Interviewer: A lysine on one helix of the target, phosphopantetheine adenylyltransferase from Eubacteriales, sits among acidic, polar and aromatic side chains of an 82-residue minibinder.

The target sequence is: MKACIYPGSFDPITKGHMDIIGRARNLFPKVFVGVLNNPAKRNLFSVDKRIEMIRRAAAGMDGVEVVAFDGLLVELMKKLDCRIIIRGLRTGTDLELEQQLSVINGKLLPGAETVALLSKPETYFISSSAVRELIEFRADISDYVPKEVADMINGGNAK

The starting binder is: RPPRPVNVDIDVIEKADGTARADITPRSVDDPGYERRMTVEQPEPRPDASDRALELARRVLEEFARRENAAVKQAVIRFRKE

Backbone model:
């Protein structure tokens, strides 16, 4: 049974991420949402909080599992016996970066393939960084994140 | 009778000696006091010890779900090193 992994920081998970997860699930019977923890990167939410947001957002979705890992993506892929990476593309600049990453991952793990899904018109402009900025200014985020995620954030719990 | 919905944390710990273990923690969605803890060991050093520990953990979880009449709603897997 083929599985894919959708890696990211998900800080926080957005409606754009959820669109990609749902479409990946239409293509693959198992989708791993890979929360990669880079300790050198400053995150707004702790790894545990980000995992909980994804768990709540995906609660109605069969075949979706959340996986957290501190190392390289390809190390996680080996542990999961997974060779398919899902990425979302919002812009042409994203394509150039994703091509470079795909080459690197293919060298690190032979047989790894990257499948890119183009963002839809209603979500292509949503980024976690934009959402984090809105949160810092206490602006309304309900158009950009799942309701369950907005509820967690609006409860005043950044961590 | 309807199965108990549970969320499960699986923590796969790779040890420095090349062995691994997995800690499996089902928690009831509906009953906050319901929590169980199970552990499996892959005690033989090998390059795929953590993969093997996860495989064993999934089998133990399946047996738990059948025995306790539980339905796994969500699983979270964390890979860690000791």
């Amino acid at each position: 049974m083929k599985a894919c992994i959708y890696p990211g920081s998900f800080d926080p998970i957005t409606k754009g991420h959820m669109d990609i997860i749902g479409r990946a699930r239409n293509l693959f019977p198992k989708v791993f949402v890979g929360v990669l923890n880079n300790p050198a990167k400053r995150n707004l939410f702790s790894v545990d909080k980000r995992i909980e947001m994804i768990r709540r957002a995906a609660a109605g979705m069969d075949g979706v599992e959340v996986v957290a890992f501190d190392g390289l993506l390809v190390e996680l892929m080996k542990k999961l016996d997974c060779r398919i990476i899902i990425r979302g593309l919002r812009t042409g600049t994203d394509l150039e970066l994703e091509q470079q990453l795909s080459v690197i991952n293919g060298k690190l793990l032979p047989g790894a393939e990257t499948v890119a899904l183009l963002s839809k018109p209603e979500t292509y402009f949503i980024s976690s960084s934009a959402v984090r900025e809105l949160i810092e200014f206490r602006a309304d985020i309900s158009d950009y994140v799942p309701k369950e995620v907005a509820d967690m954030i609006n409860g005043g719990n950044a961590k | 009778r309807p199965p108990r919905p549970v969320n499960v944390d699986i923590d796969v710990i790779e040890k420095a000696d090349g062995t691994a273990r997995a800690d499996i923690t089902p928690r009831s969605v509906d009953d906050p006091g319901y929590e169980r803890r199970m552990t499996v060991e892959q005690p033989e050093p090998r390059p795929d010890a953590s993969d093997r520990a996860l495989e064993l953990a999934r089998r133990v979880l399946e047996e738990f779900a059948r025995r306790e009449n539980a339905a796994v709603k969500q699983a979270v897997i964390r890979f860690r090193k000791e």

How do they meet?

Designer: Every structure and binding change here is a model's prediction, not an observation. That lysine is target K79, met by binder E14, S50, D51 and F79. Nearby, the binder's last strand pairs with the target's backbone at V66 and A68, while binder D9, R58 and R78 form salt bridges with target R55, E65 and D48, respectively. Each mutant is compared with the parent, meaning the best design so far.

Interviewer: What does S50A do?

Designer: It comes out behind in the prediction. Binder S50, on the first helix, hydrogen-bonds to target K79, and with alanine the model cannot place the binder reliably. Losing the hydroxyl may loosen its hold on the lysine.

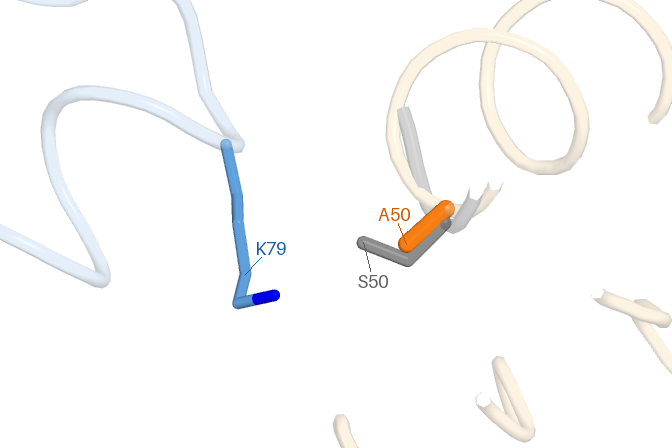
S50A is shown beside target K79, with the old side chain gray, the new one orange and target residues blue. Throughout, dashed lines are the polar contacts of just the one model drawn; only those that persist from model to model count as bonds in the text.

Interviewer: How about E14R, on the binder's first strand?

Designer: The calculation disfavors it. The parent's glutamate forms a salt bridge with target K79, whereas the mutant has no dependable binding arrangement. Reversing the charge presumably turns attraction into repulsion.

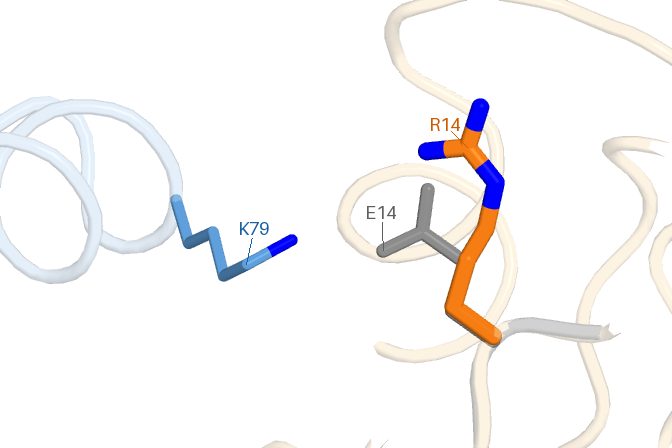
E14R is laid onto the parent's pose, next to target K79.

Interviewer: And E14Y/D51K?

Designer: This mutant is inferior by the score. In the parent, E14 pairs with target K79 and D51, on the first helix, rests against it. The new contacts are uncertain. Removing two acids near a lysine could be costly, but neither mutation can be blamed alone.

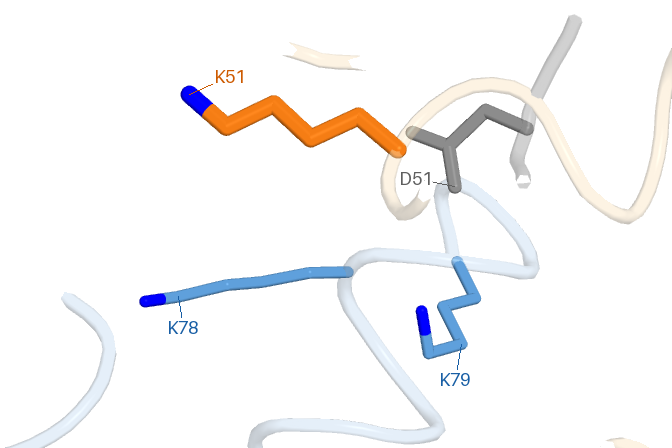
D51K is overlaid on the parent's pose with target K78 and K79.

Interviewer: What happens with D51R?

Designer: Computed binding goes up sharply, and this becomes the parent. The arginine keeps the contact with target K79 and also reaches D81. A long, positive side chain probably suits that acidic loop residue better than aspartate does, although no salt bridge is modelled. Meanwhile, binder S50 trades its hydrogen bond to K79 for simple packing, and binder F79 loses its backbone hydrogen bond with target A68.

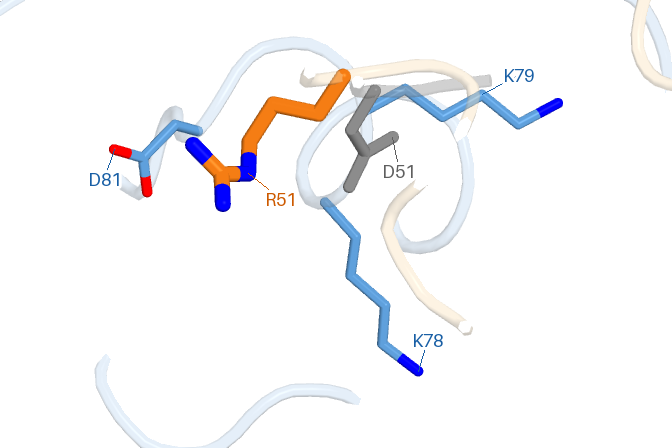
D51R appears with target K78, K79 and D81.

Interviewer: How does R78F/F79L fare, on the binder's last strand?

Designer: It falls far behind in the prediction. Binder R78 normally pairs with target D48, and F79 nestles among target V67, L76, K79 and L80. The mutant's placement is unresolved. It gives up both a charge pair and a broad ring in a mostly hydrophobic patch, and either loss might matter.

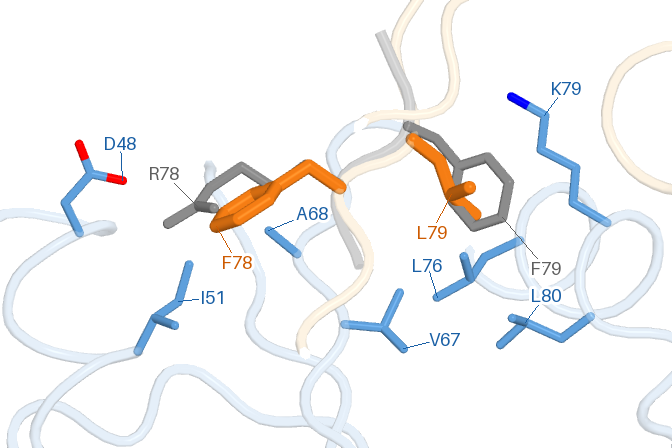
R78F/F79L is laid onto the parent's pose among target D48, I51, V67, A68, L76, K79 and L80.

Interviewer: What about E14W?

Designer: It is predicted to be very damaging, and no trustworthy complex emerges. Tryptophan cannot replace the salt bridge to target K79. Together with E14R, this suggests that the position needs its negative charge.

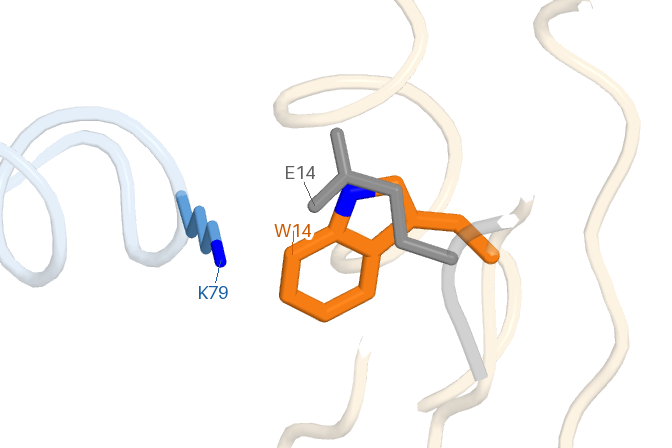
E14W is superimposed on the parent's pose beside target K79.

Interviewer: Where does V76W land?

Designer: It is far inferior by the score. The binder's valine, in the pairing strand, touches target I51, while tryptophan reaches R55 and V66 as well. Its neighbors adjust, with binder N7 and Q74 no longer resting on R55 and binder D9 pairing with it. The large ring may disturb the packing there, so wider contact need not mean a better fit.

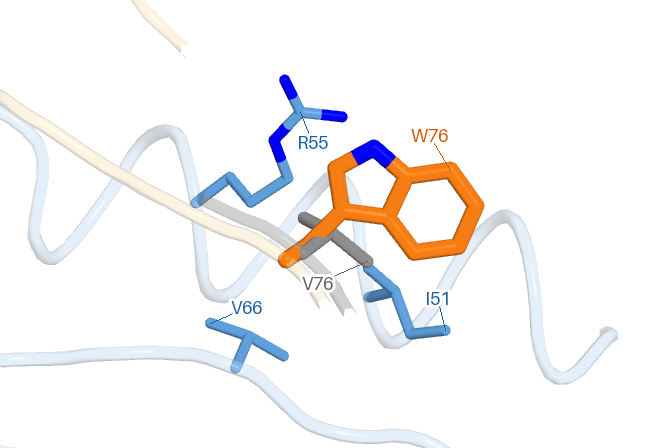
V76W is shown with target I51, R55 and V66.

Interviewer: What does R51P do?

Designer: Computed binding drops steeply. The arginine that lies against target K79 and D81 is gone, and the model finds no convincing placement. Proline also lacks a backbone amide hydrogen, so it may distort the binder's helix.

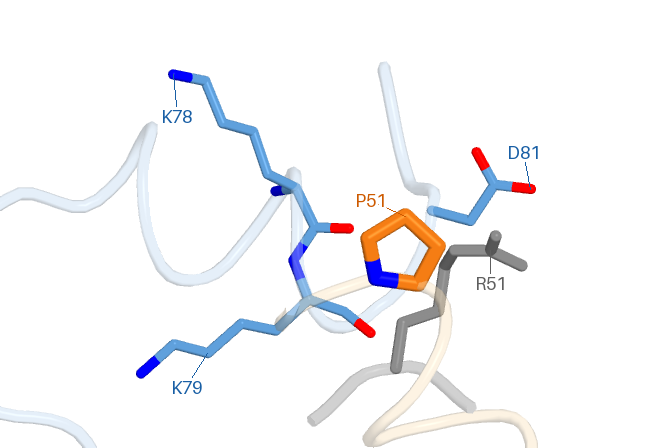
R51P is laid onto the parent's pose near target K78, K79 and D81.

Interviewer: And A75E?

Designer: The calculation strongly disfavors it. Binder A75 hydrogen-bonds through its backbone to target V66, with its methyl group against E65. The mutant's contacts cannot be trusted, but setting one glutamate against another plausibly pushes the paired strands apart.

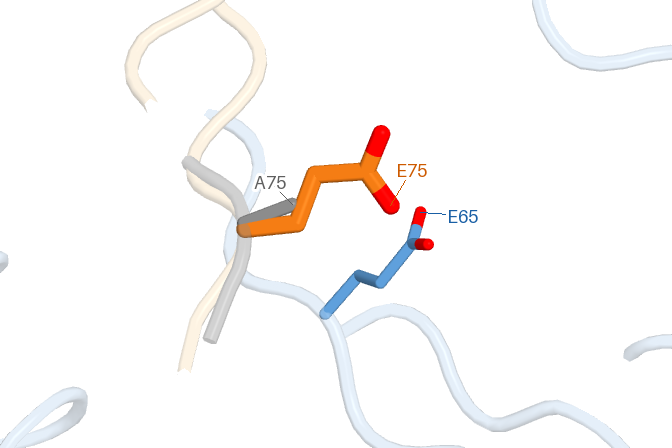
A75E is overlaid on the parent's pose beside target E65.

Interviewer: How does R58E/K73R compare?

Designer: It comes out behind in the prediction. Binder R58, on the first helix, pairs with target E65 despite lying near the positive K30. Glutamate replaces that pair with a like-charge encounter at E65. In a binder loop, R73 rests on target A59, which the lysine only grazes. The charge reversal seems the likelier cost, though the mutations are not separated.

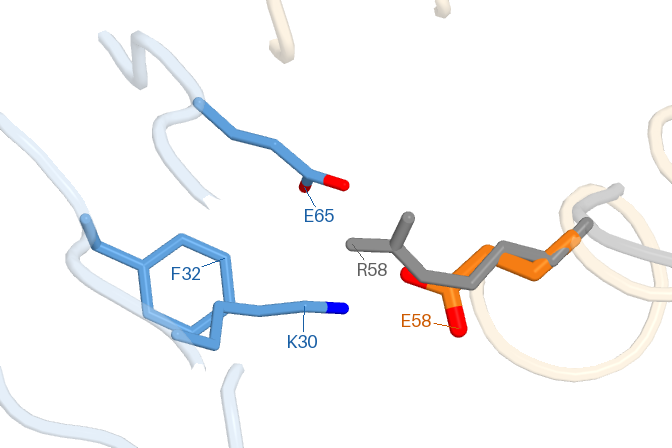
R58E appears with target K30, F32 and E65.

Interviewer: What about R58Q/A75G?

Designer: Computed binding goes down. Glutamine makes no lasting contact with the target, and glycine keeps the backbone bond to V66 but no longer touches E65. Both mutations thus withdraw from target E65, which may outweigh the backbone bond regained between binder F79 and target A68.

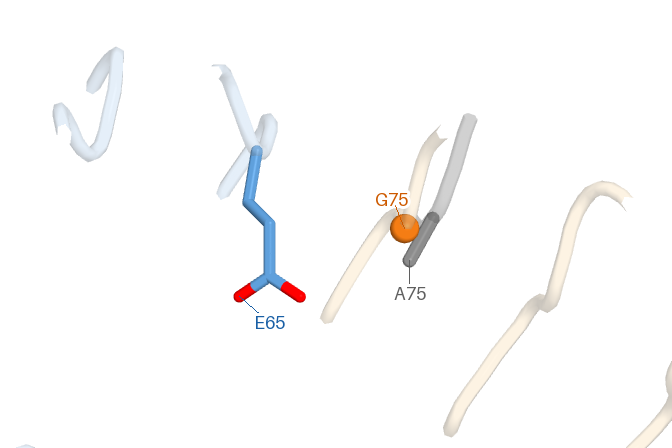
A75G is shown next to target E65.

Interviewer: And R51V?

Designer: It is inferior by the score. Valine still touches target K79 but not D81, and binder S50 loses its contact with the lysine. This supports the idea that arginine's reach is part of its value.

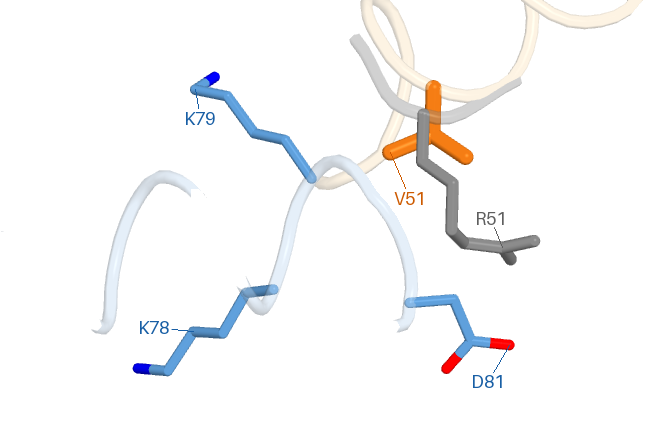
R51V appears alongside target K78, K79 and D81.

Interviewer: What comes of E14Q/L54V?

Designer: The pair is predicted to be highly damaging, leaving the binder without a well-defined position. Glutamine keeps roughly the shape of E14 but lacks the charge that pairs with target K79. Binder L54, on the first helix, only brushes target K79 and L80, though valine might also weaken that helix. Their separate effects are unknown.

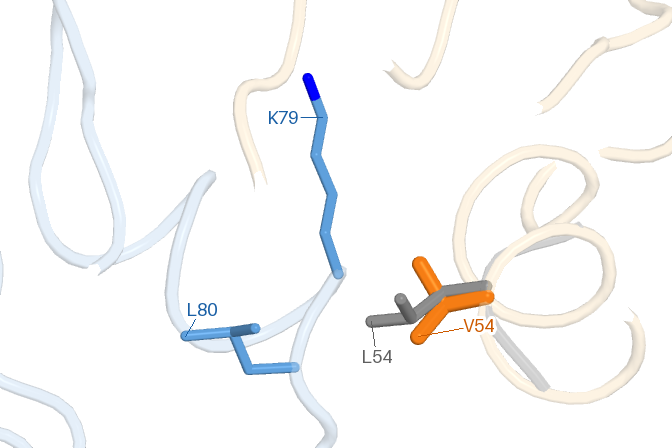
L54V is laid onto the parent's pose with target K79 and L80.

Interviewer: How does A75I fare?

Designer: It comes out ahead in the prediction and joins D51R in the parent. Like alanine, isoleucine touches target E65 and bonds to the V66 backbone, so the contacts alone do not explain the gain. Its branched side chain favors strands and may steady the pairing without glutamate's repulsion.

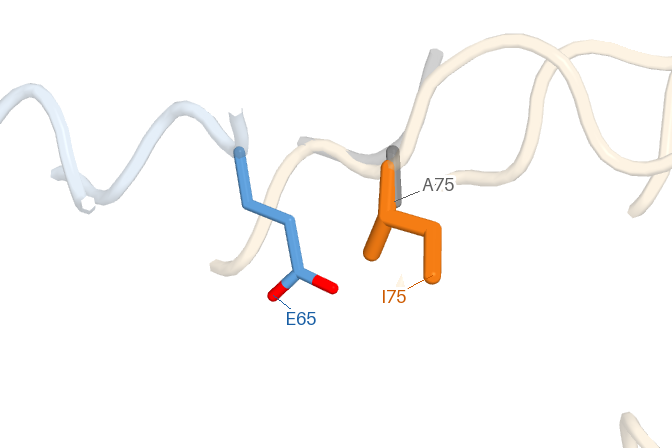
A75I is shown beside target E65.

Interviewer: What does R58N do?

Designer: Computed binding goes down a long way. Asparagine loses the salt bridge to target E65 and finds no stable partner, although binder D9 gains a bridge to target R55. With the glutamate and glutamine mutants, this suggests that reaching E65 is worth arginine's proximity to target K30.

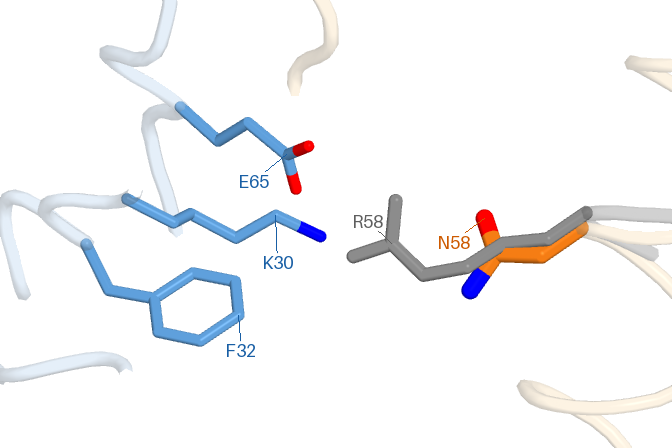
R58N appears with target K30, F32 and E65.

Interviewer: And N7I/V60E?

Designer: The calculation favors it, so both mutations are carried forward. On the binder's first strand, I7 lies against target R55, as asparagine does. Binder Q74 shifts its hydrogen bonding from the backbone of target A58 to the backbone and side chain of R55, while binder R27 brings a like charge near R55. Position 60, on the first helix, has no persistent target contact before or after. A better fit around R55 is plausible, but neither mutation can take the credit alone.

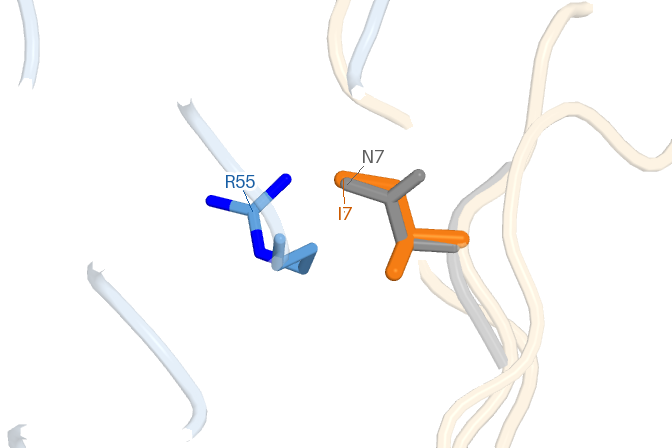
N7I is shown with target R55.

Interviewer: What about Q74M/V76L?

Designer: It is far inferior by the score, with no reliable docking geometry. Methionine cannot reproduce the hydrogen bonds from binder Q74 to target R55. Leucine, longer and less suited to strands than valine, might also fit less well against target I51 and R55. Either mutation could contribute.

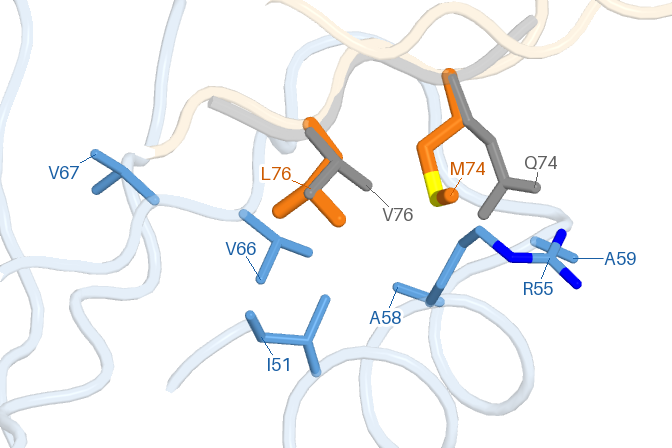
Q74M/V76L is laid onto the parent's pose among target I51, R55, A58, A59, V66 and V67.

Interviewer: How does Q74T compare?

Designer: It is strongly disfavored by the calculation. The parent's glutamine hydrogen-bonds to target R55 and lies against R55 and A59, whereas the mutant's placement is uncertain. Threonine is polar but probably too short, suggesting that both length and hydrogen bonding matter here.

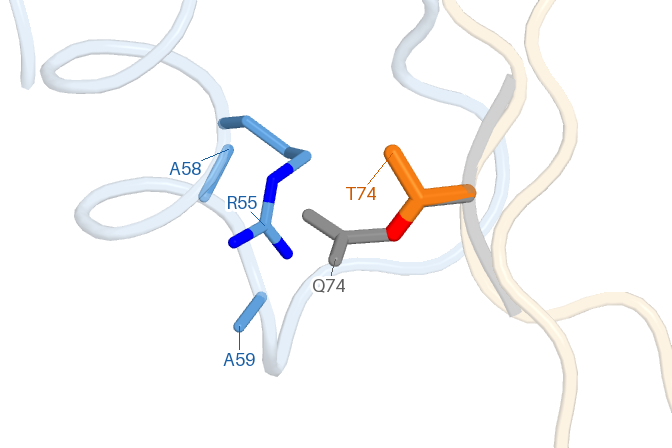
Q74T is overlaid on the parent's pose near target R55, A58 and A59.

Interviewer: Which design is best overall?

Designer: The one carrying N7I/D51R/V60E/A75I. It is far superior to the start by the score, and its interface is predicted with confidence.

Its sequence is: RPPRPVIVDIDVIEKADGTARADITPRSVDDPGYERRMTVEQPEPRPDASRRALELARRELEEFARRENAAVKQIVIRFRKE

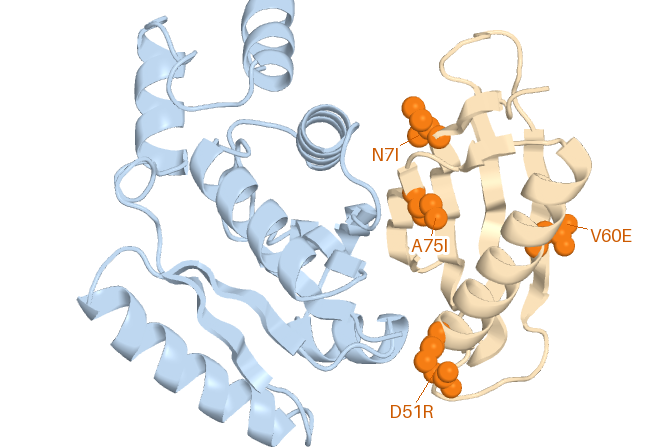
The whole final complex shows the target in pale blue and the binder in pale orange, with side chains that differ from the start as orange spheres.

Interviewer: So what does this target want from a binder?

Designer: The predictions favor a strand whose backbone, at binder I75 and I77, pairs with target V66 and A68. Along it, they prefer glutamine at 74 for target R55, an uncharged, branched side chain at 75, and compact valine at 76 against target I51. Binder R78 meets target D48 and binder F79 covers the hydrophobic patch, though the evidence for those two is joint.

Around the strand, they favor an acid at binder 14 for target K79, arginine at 51 spanning target K79 and D81, and arginine at 58 for target E65. Serine stays at binder 50, and I7 and E60 are supported only as a pair. The changes they advise against in the binder are removing the charge at 14 or 58, shortening 51 or 74, placing an acid opposite target E65, and putting proline at 51 or a bulky ring at 76.